Nanobody design against a DUF3052 domain-containing protein

Target, a DUF3052 domain-containing protein from Actinomycetota: MAERDYSGTPLTTKLGAKPGADVVVYFTTSQAELERRFAKLKRTLAAADGLWIAYPKRTSKLETDLTFASVQRIGLEAGLVDNKSIAFDDDWSAVRFVYRREDR

Starting nanobody, numbered sequentially rather than by an antibody scheme: EVQLVESGGRLVRTGGSLRLSCAASGFTVSSLGMGWFRQAPGKEREVVAAIFAHGDLTWHADFVKGRFTISRDNAKNTVYLQMNSLKPEDTAVYYCAADRNLVINLGGRGGVYWGQGTQVTVSS

In silico complex, binder last:
């Protein structure tokens, strides 16, 4: 039961959700799609919010042209800063983006 | 006015199957990200599955992978959760939700539309 209890850990705990700040997760498999959408995603965030970009792991059956480096580059170019990376689950990795301190 | 109405929750035995429905009005189900959440007594609400507005992209939480499948029927403006191999720990109120940002939102500030919930009870 320990593995199931660990597997059943709420995403809110895993992603550090806190009262008063949204934790938003955006799933994507395409670099072109993420490049097109990132600015809109950024505009939906309040200063204290976190934006997680979830993309397929290399070991996943899901096809992707995304890597940590490309996700990081896209977010940095859009003006956010990454501050955490996790294995979201067996198939997905995720990177957290937040507003830079000077932009808050 | 955006409205989501869940149905299909009932008592089933362990190992049984159940399909939940979420009928939407006030928007087209293909235009928003949609998901199923559940809440058991004394526990926090947790995301079960999500389906995104474009493409066939879906996501399922690890604790339901291989057992539950989210799907969408655009002609009926309805989202479904097919639940197979049910276990007592699946007992909860199940909620349908819609999010204008095509994302899963785990925060408390809003931007998510919720249904009223449907009770699923799985007996031993």
């Amino acid at each position: 039961m320990a593995e199931r209890d660990y597997s059943g850990t709420p995403l809110t705990t895993k992603l550090g959700a806190k009262p008063g700040a949204d934790v938003v997760v955006y799933f994507t498999t395409s670099q072109a799609e993420l490049e097109r959408r990132f600015a809109k995603l950024k505009r939906t965030l309040a200063a204290a919010d976190g934006l997680w970009i979830a993309y397929p792991k290399r070991t996943s059956k899901l096809e992707t042209d995304l890597t940590f480096a490309s996700v990081q580059r896209i977010g940095l170019e859009a003006g956010l800063v990454d501050n955490k990376s996790i294995a979201f689950d067996d198939d997905w990795s995720a990177v957290r983006f937040v507003y830079r301190r000077e932009d808050r | 006015e955006v409205q989501l109405v869940e149905s299909g929750g009932r008592l089933v035995r362990t190992g049984g199957s159940l399909r939940l429905s979420c009928a939407a009005s006030g928007f087209t189900v293909s235009s928003l990200g949609m998901g199923w959440f559940r809440q058991a007594p004394g526990k926090e609400r947790e995301v079960v599955a999500a389906i995104f507005a474009h493409g066939d992209l879906t996501w399922h939480a690890d604790f339901v992978k291989g057992r539950f499948t989210i799907s969408r029927d655009n002609a009926k403006n309805t989202v479904y959760l097919q639940m197979n191999s049910l276990k007592p720990e699946d007992t909860a109120v199940y909620y349908c939700a819609a999010d204008r940002n095509l994302v899963i939102n785990l925060g408390g500030r809003g931007g998510v539309y919720w249904g009223q919930g449907t009770q699923v009870t799985v007996s031993s």

All structures and binding outcomes here are computed predictions, not measurements.

1. Problem: Binder G108 grazes target D22, while binder R109 forms salt bridges with target D22 and D49. Is G108R/R109Q worth synthesizing for tighter binding? Solution: No, it is predicted to bind worse than the start. No reliable pose emerges, but removing the charge facing two aspartates is a plausible cause.

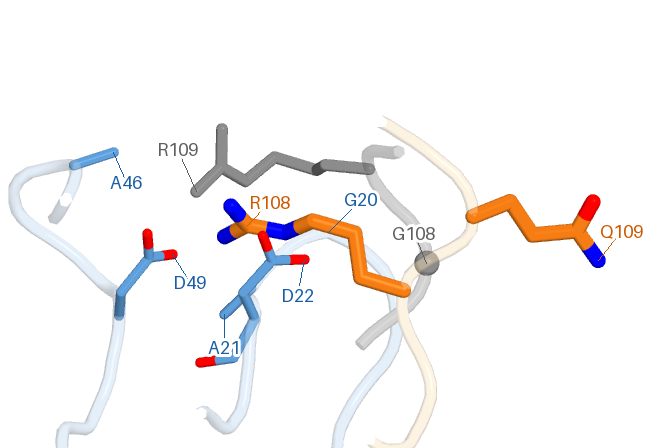
G108R and R109Q overlaid on the earlier pose near target D22 and D49, with old side chains gray, new ones orange and target residues blue. In every panel, a dashed line is a polar contact in that particular model; the text counts only contacts that most of the models share.

2. Problem: In CDR3, L102 grazes target Y26 and R37, V103 lies against target V24 to Y26, and L106 contacts target T12, L15 and V23. Would L102G/V103L/L106Y bind less well than the running best? Solution: No, predicted binding is similar, so the start stays. Y106 packs against target L11 and T12 and retains the backbone hydrogen bond to target V23, which may explain the tolerance.

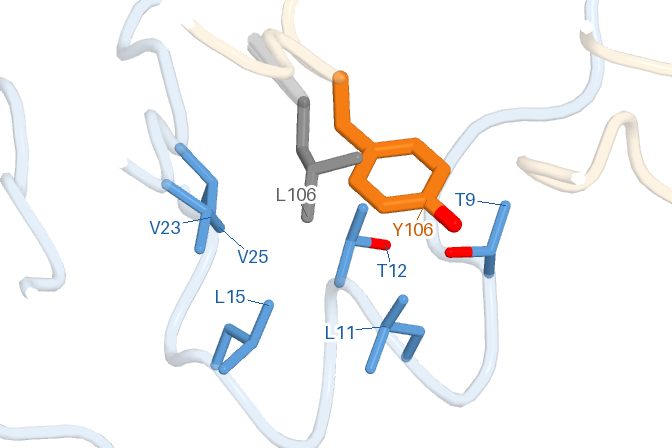
L106Y near target L11, T12 and V23.

3. Problem: Binder H54 brushes target R37, N105 hydrogen-bonds to target D22, and L106 pairs with target V23. Does H54G/N105S/L106I undermine the running best? Solution: Yes, predicted binding weakens. The pose is too uncertain to show why.

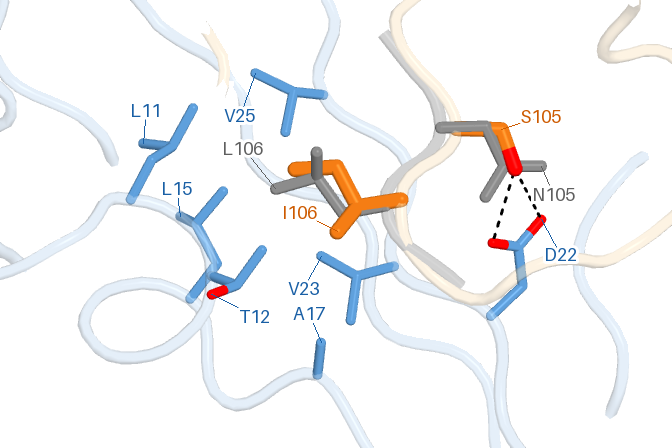
N105S and L106I near target L11, D22 and V23.

4. Problem: F52 in CDR2 rests on target F27, while binder N105 and L106 engage target D22 and V23. How does predicted affinity change with F52Q/N105S/L106I? Solution: It rises, making this the running best. Q52 contacts target Y26 and F27 and hydrogen-bonds to the latter's backbone, while I106 meets target L11 and V25. Design 3 shares both CDR3 edits, so the difference points to gaining Q52, keeping H54, or both.

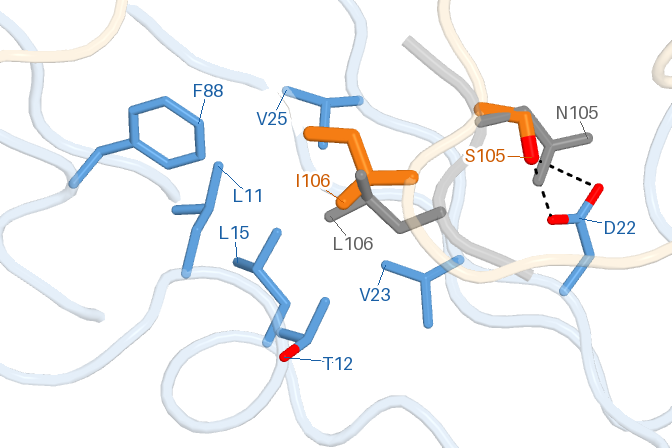
N105S and L106I near target D22, V23 and V25.

5. Problem: W59 in CDR2 contacts target L11, F27, F88 and D89. Binder I106 meets target L11 and V25, and G108 hydrogen-bonds to target D22. Does W59Y/I106V/G108N compromise recognition? Solution: Yes, predicted binding drops sharply. No dependable pose results, though two smaller side chains may leave the hydrophobic surface underfilled.

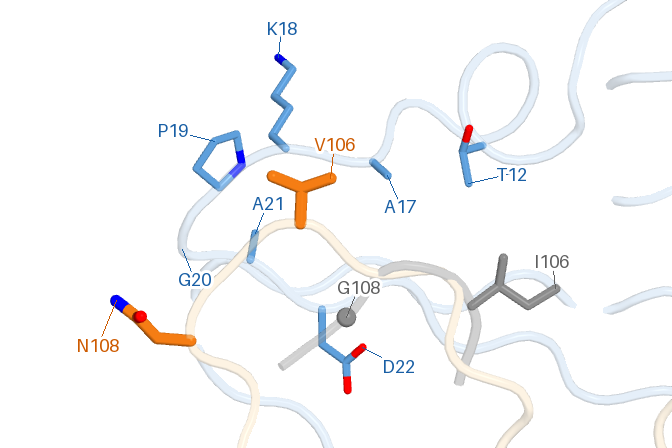
I106V and G108N overlaid on the earlier pose near target T12 and D22.

6. Problem: Binder L102 contacts target Y26, R37, K40 and L41, S105 hydrogen-bonds to target D22, and G110 has no stable partner. Is L102I/S105G/G110L worth making? Solution: No, weaker binding is expected. The pose shifts, with I102 on target V24 and L110 on target D22. Replacing a hydrogen bond to that aspartate with nonpolar contact may be costly.

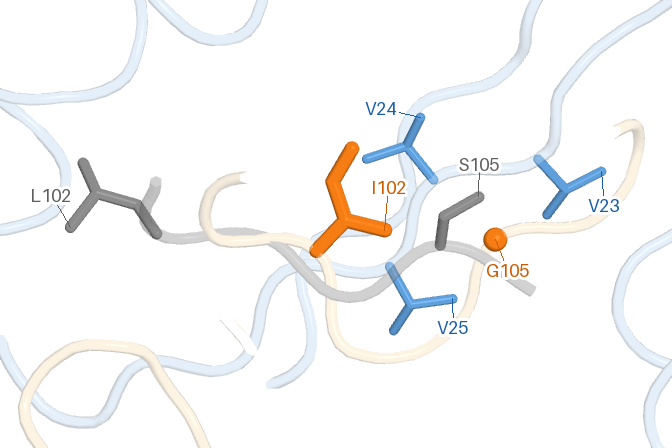
L102I and S105G near target V23 to V25, with the old binder overlaid on the new pose.

7. Problem: Binder S31 and T58 make no lasting contact, and N101 leans on target K40. Would S31T/T58P/N101R bind less well? Solution: No, predicted binding is about equal, and the edits are not kept. R101 gains a salt bridge with target D22, perhaps offset by binder L102 leaving target R37.

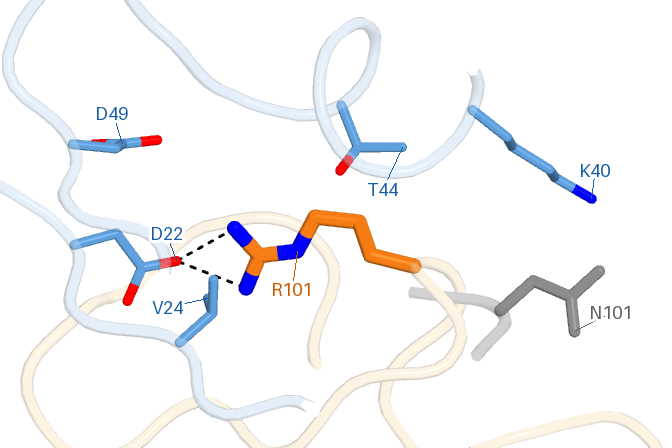
N101R near target D22, K40 and T44.

8. Problem: L57 in CDR2 sits against target F27 and W92, N101 meets target K40, and R109 now only grazes target D22. Does L57Q/N101Y/R109I undermine the running best? Solution: Yes, predicted binding is far weaker. The pose is unresolved, but polar glutamine may suit the aromatic patch poorly.

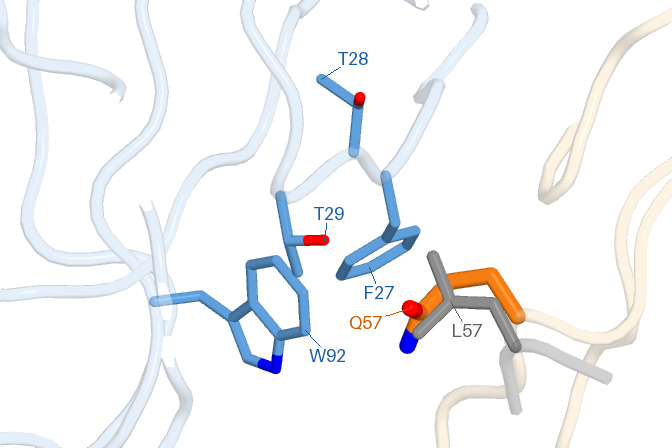
L57Q near target F27 and W92.

9. Problem: Binder D56 and G110 lack steady partners, while N101 touches target K40. What happens to predicted affinity with D56T/N101R/G110R? Solution: It rises, and all three edits carry forward. Both arginines form salt bridges with target D22, and R110 adds one with target D49. Since design 7 gains nothing overall with N101R, R110 is the likelier contributor, though T56, still without contacts, could help indirectly.

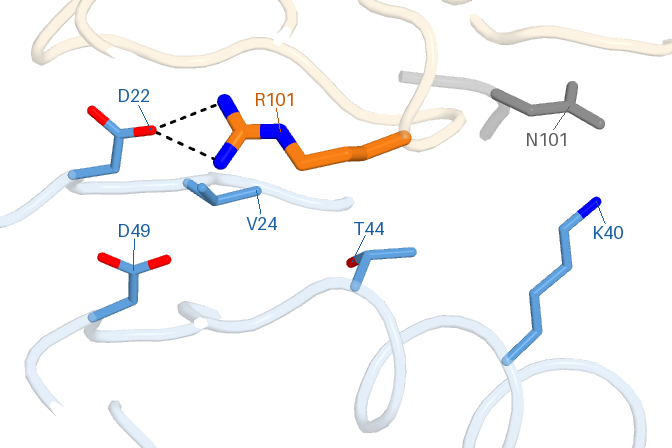
N101R near target D22, T44 and D49.

10. Problem: Binder Q52 contacts target Y26 and F27, while R101 and R109 both engage target D22. Does Q52N/R101W/R109T compromise recognition? Solution: Yes, severely in the prediction. N52 loses contact, T109 only skims target D22, and W101 lies on target K40, L41 and T44. That packing apparently cannot repay the lost salt bridge and aromatic contacts.

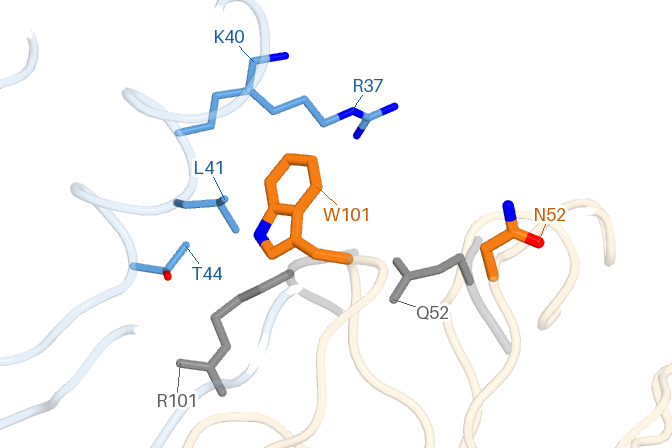
R101W and Q52N with target K40, L41 and T44, the old binder overlaid on the new pose.

11. Problem: Binder L57 covers target F27, T28 and W92, V103 meets target V24 and Y26, and R109 contacts target G20 and D22. Is L57S/V103L/R109T worth synthesizing? Solution: No, it is predicted to bind worse. L103 keeps the same partners, so the shorter S57 and T109, which lose nearly all contact, are the likelier causes.

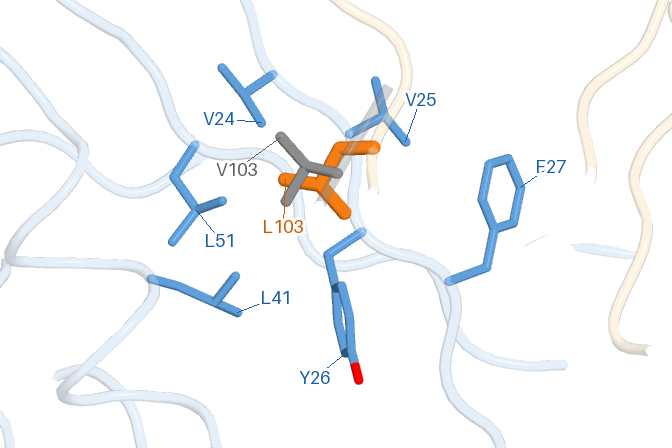
V103L near target V24 and Y26.

12. Problem: Binder Q52 lies against target Y26 and F27, and L102 against target K40. Would Q52M/L102G bind less well? Solution: No, it is predicted to bind better and becomes the running best. M52 keeps both aromatic partners, and G102 just brushes target Y26. Nonpolar methionine may suit the rings, or glycine may relax the loop; the effects are not separated.

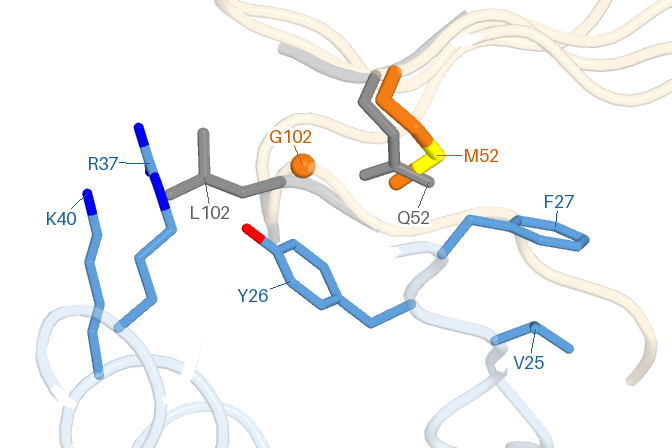
Q52M and L102G near target Y26, F27 and K40.

13. Problem: Binder M52 meets target Y26 and F27, W59 spans target L11, F27, F88 and W92, and G107 pairs with the backbone of target V23. Does M52W/W59P/G107K undermine the running best? Solution: Yes, modelled binding weakens. In a shifted pose, W52 reaches target W92, P59 loses contact, and K107 turns to target A17 and D22. Losing W59's broad ring probably contributes.

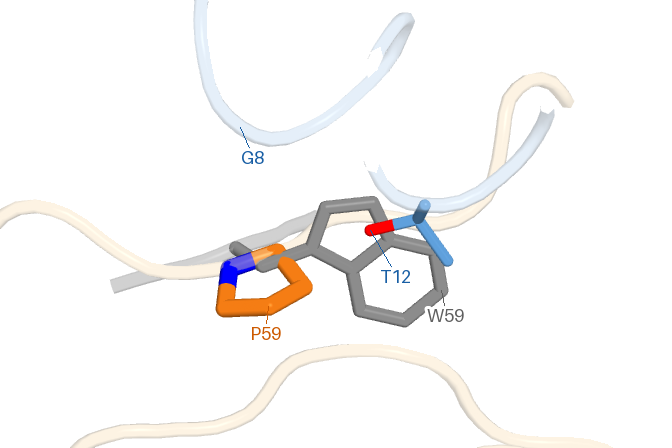
W59P with target G8 and T12, the old binder overlaid on the new pose.

14. Problem: Binder R101 forms a salt bridge with target D22, and G107 hydrogen-bonds to target V23. How does R101I/G107M change predicted affinity? Solution: It falls. I101 rests on target K40 and T44, and M107 on target T12 and A17, seemingly a poor exchange for two polar interactions.

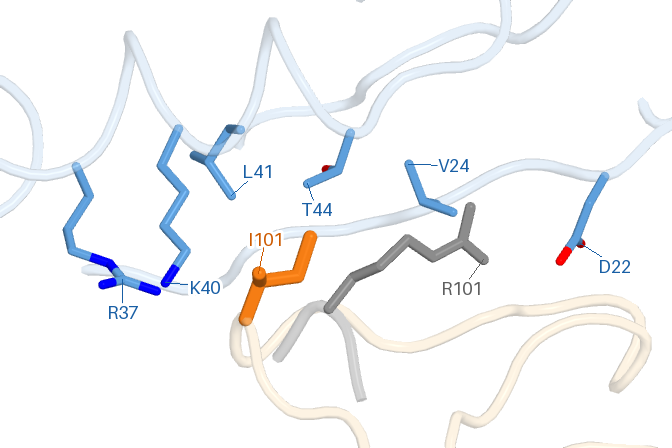
R101I near target D22, K40 and T44.

15. Problem: Binder M52 covers target Y26 and F27, while G108 skims target A21 and D22. Does M52V/G108Y compromise recognition? Solution: Yes, predicted recognition suffers. Y108 finds target G20, but V52 hardly reaches target F27, and binder I104 loses that ring too. Valine may be too short here.

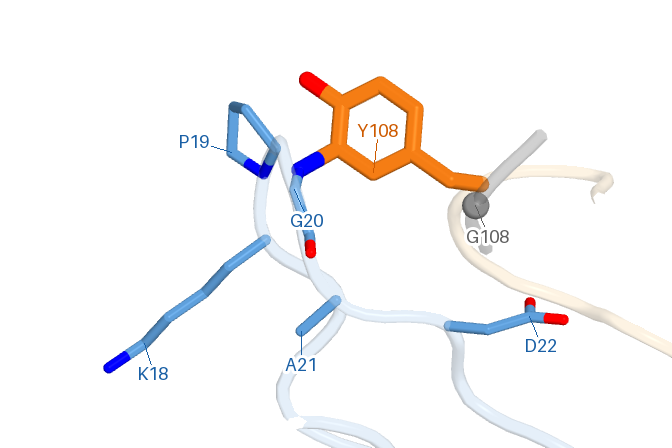
G108Y near target G20, A21 and D22.

16. Problem: Binder L57 contacts target F27 to T29 and W92. R101 and R110 pair with target D22, and R110 also with target D49. Is L57W/R101Y/R110N worth making? Solution: No, far weaker binding is predicted. The pose shifts and those salt bridges vanish. W57 holds target F27 and W92, but binder W59 loses target F27 and F88, suggesting crowding as well as lost charge pairing.

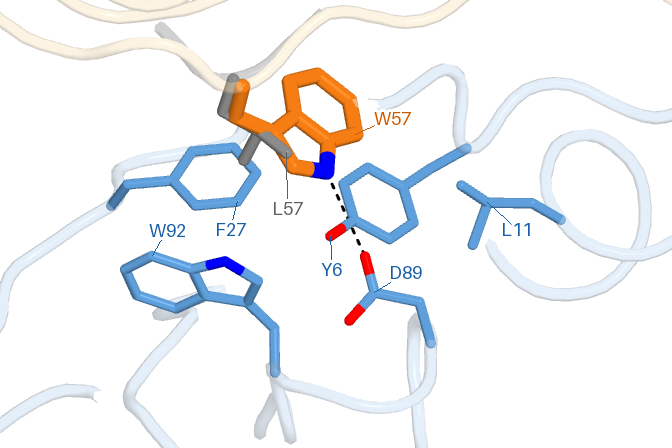
L57W near target F27 and W92, with the old binder overlaid on the new pose.

17. Problem: Binder G107 bonds to the backbone of target V23, and G108 brushes target A21 and D22. Would G107R/G108K bind less well? Solution: Yes, according to the prediction. R107 touches target A17 and V23, and K108 target D22, but the backbone bond disappears and neither forms a salt bridge. Positive charge seems to need precise placement.

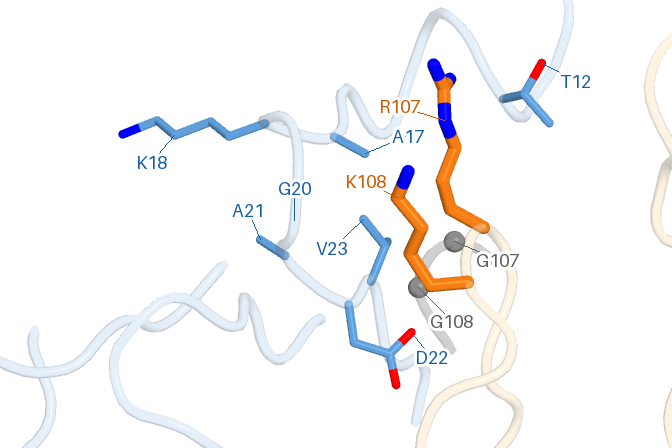
G107R and G108K near target A17, D22 and V23.

18. Problem: A50 in CDR2 grazes target F27, and binder G107 pairs with target V23. Does A50T/G107K undermine the running best? Solution: Yes, predicted binding declines. T50 adds no contact, while K107 meets target A17 and loses the backbone bond. Every replacement of G107 loses this bond, suggesting that it depends on glycine's flexibility.

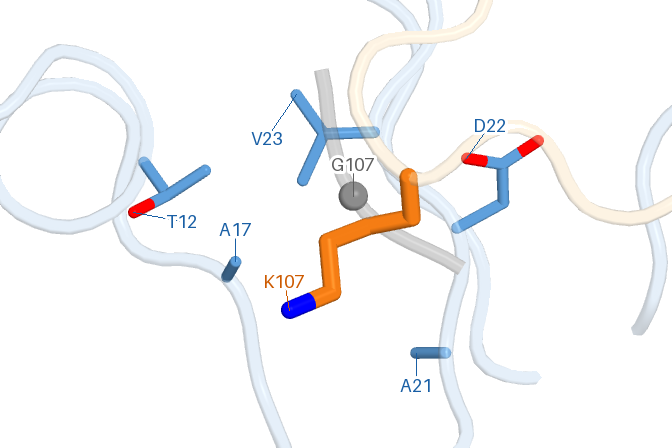
G107K near target A17 and V23.

The overall best is design 12, predicted to bind far better than the start, with a confidently modelled interface. It carries F52M, D56T, N101R, L102G, N105S, L106I and G110R.

Final sequence: EVQLVESGGRLVRTGGSLRLSCAASGFTVSSLGMGWFRQAPGKEREVVAAIMAHGTLTWHADFVKGRFTISRDNAKNTVYLQMNSLKPEDTAVYYCAADRRGVISIGGRRGVYWGQGTQVTVSS

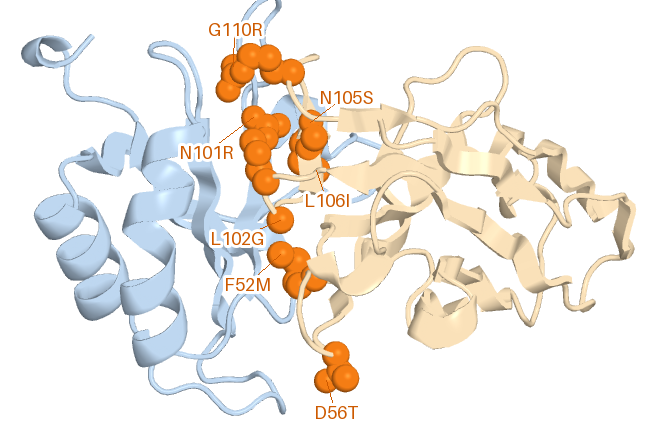
The final complex, with the target pale blue, the binder pale orange and side chains changed from the start as orange spheres.

The predictions favor a CDR3 that pairs with the target's strand, through backbone bonds from binder I104 to target V25 and from binder I106 and G107 to target V23. Hydrophobic side chains at binder positions 103, 104 and 106 pack around these bonds. Arginines at 101 and 110 complement the target's acidic D22/D49 patch, with binder R109 alongside.

In CDR2, they favor methionine at 52, leucine at 57 and tryptophan at 59, covering the aromatic surface around target F27. They disfavor shortening these side chains, removing the CDR3 arginines, or adding bulk at binder positions 107 and 108. Because every design combines edits, each single-position preference remains an inference.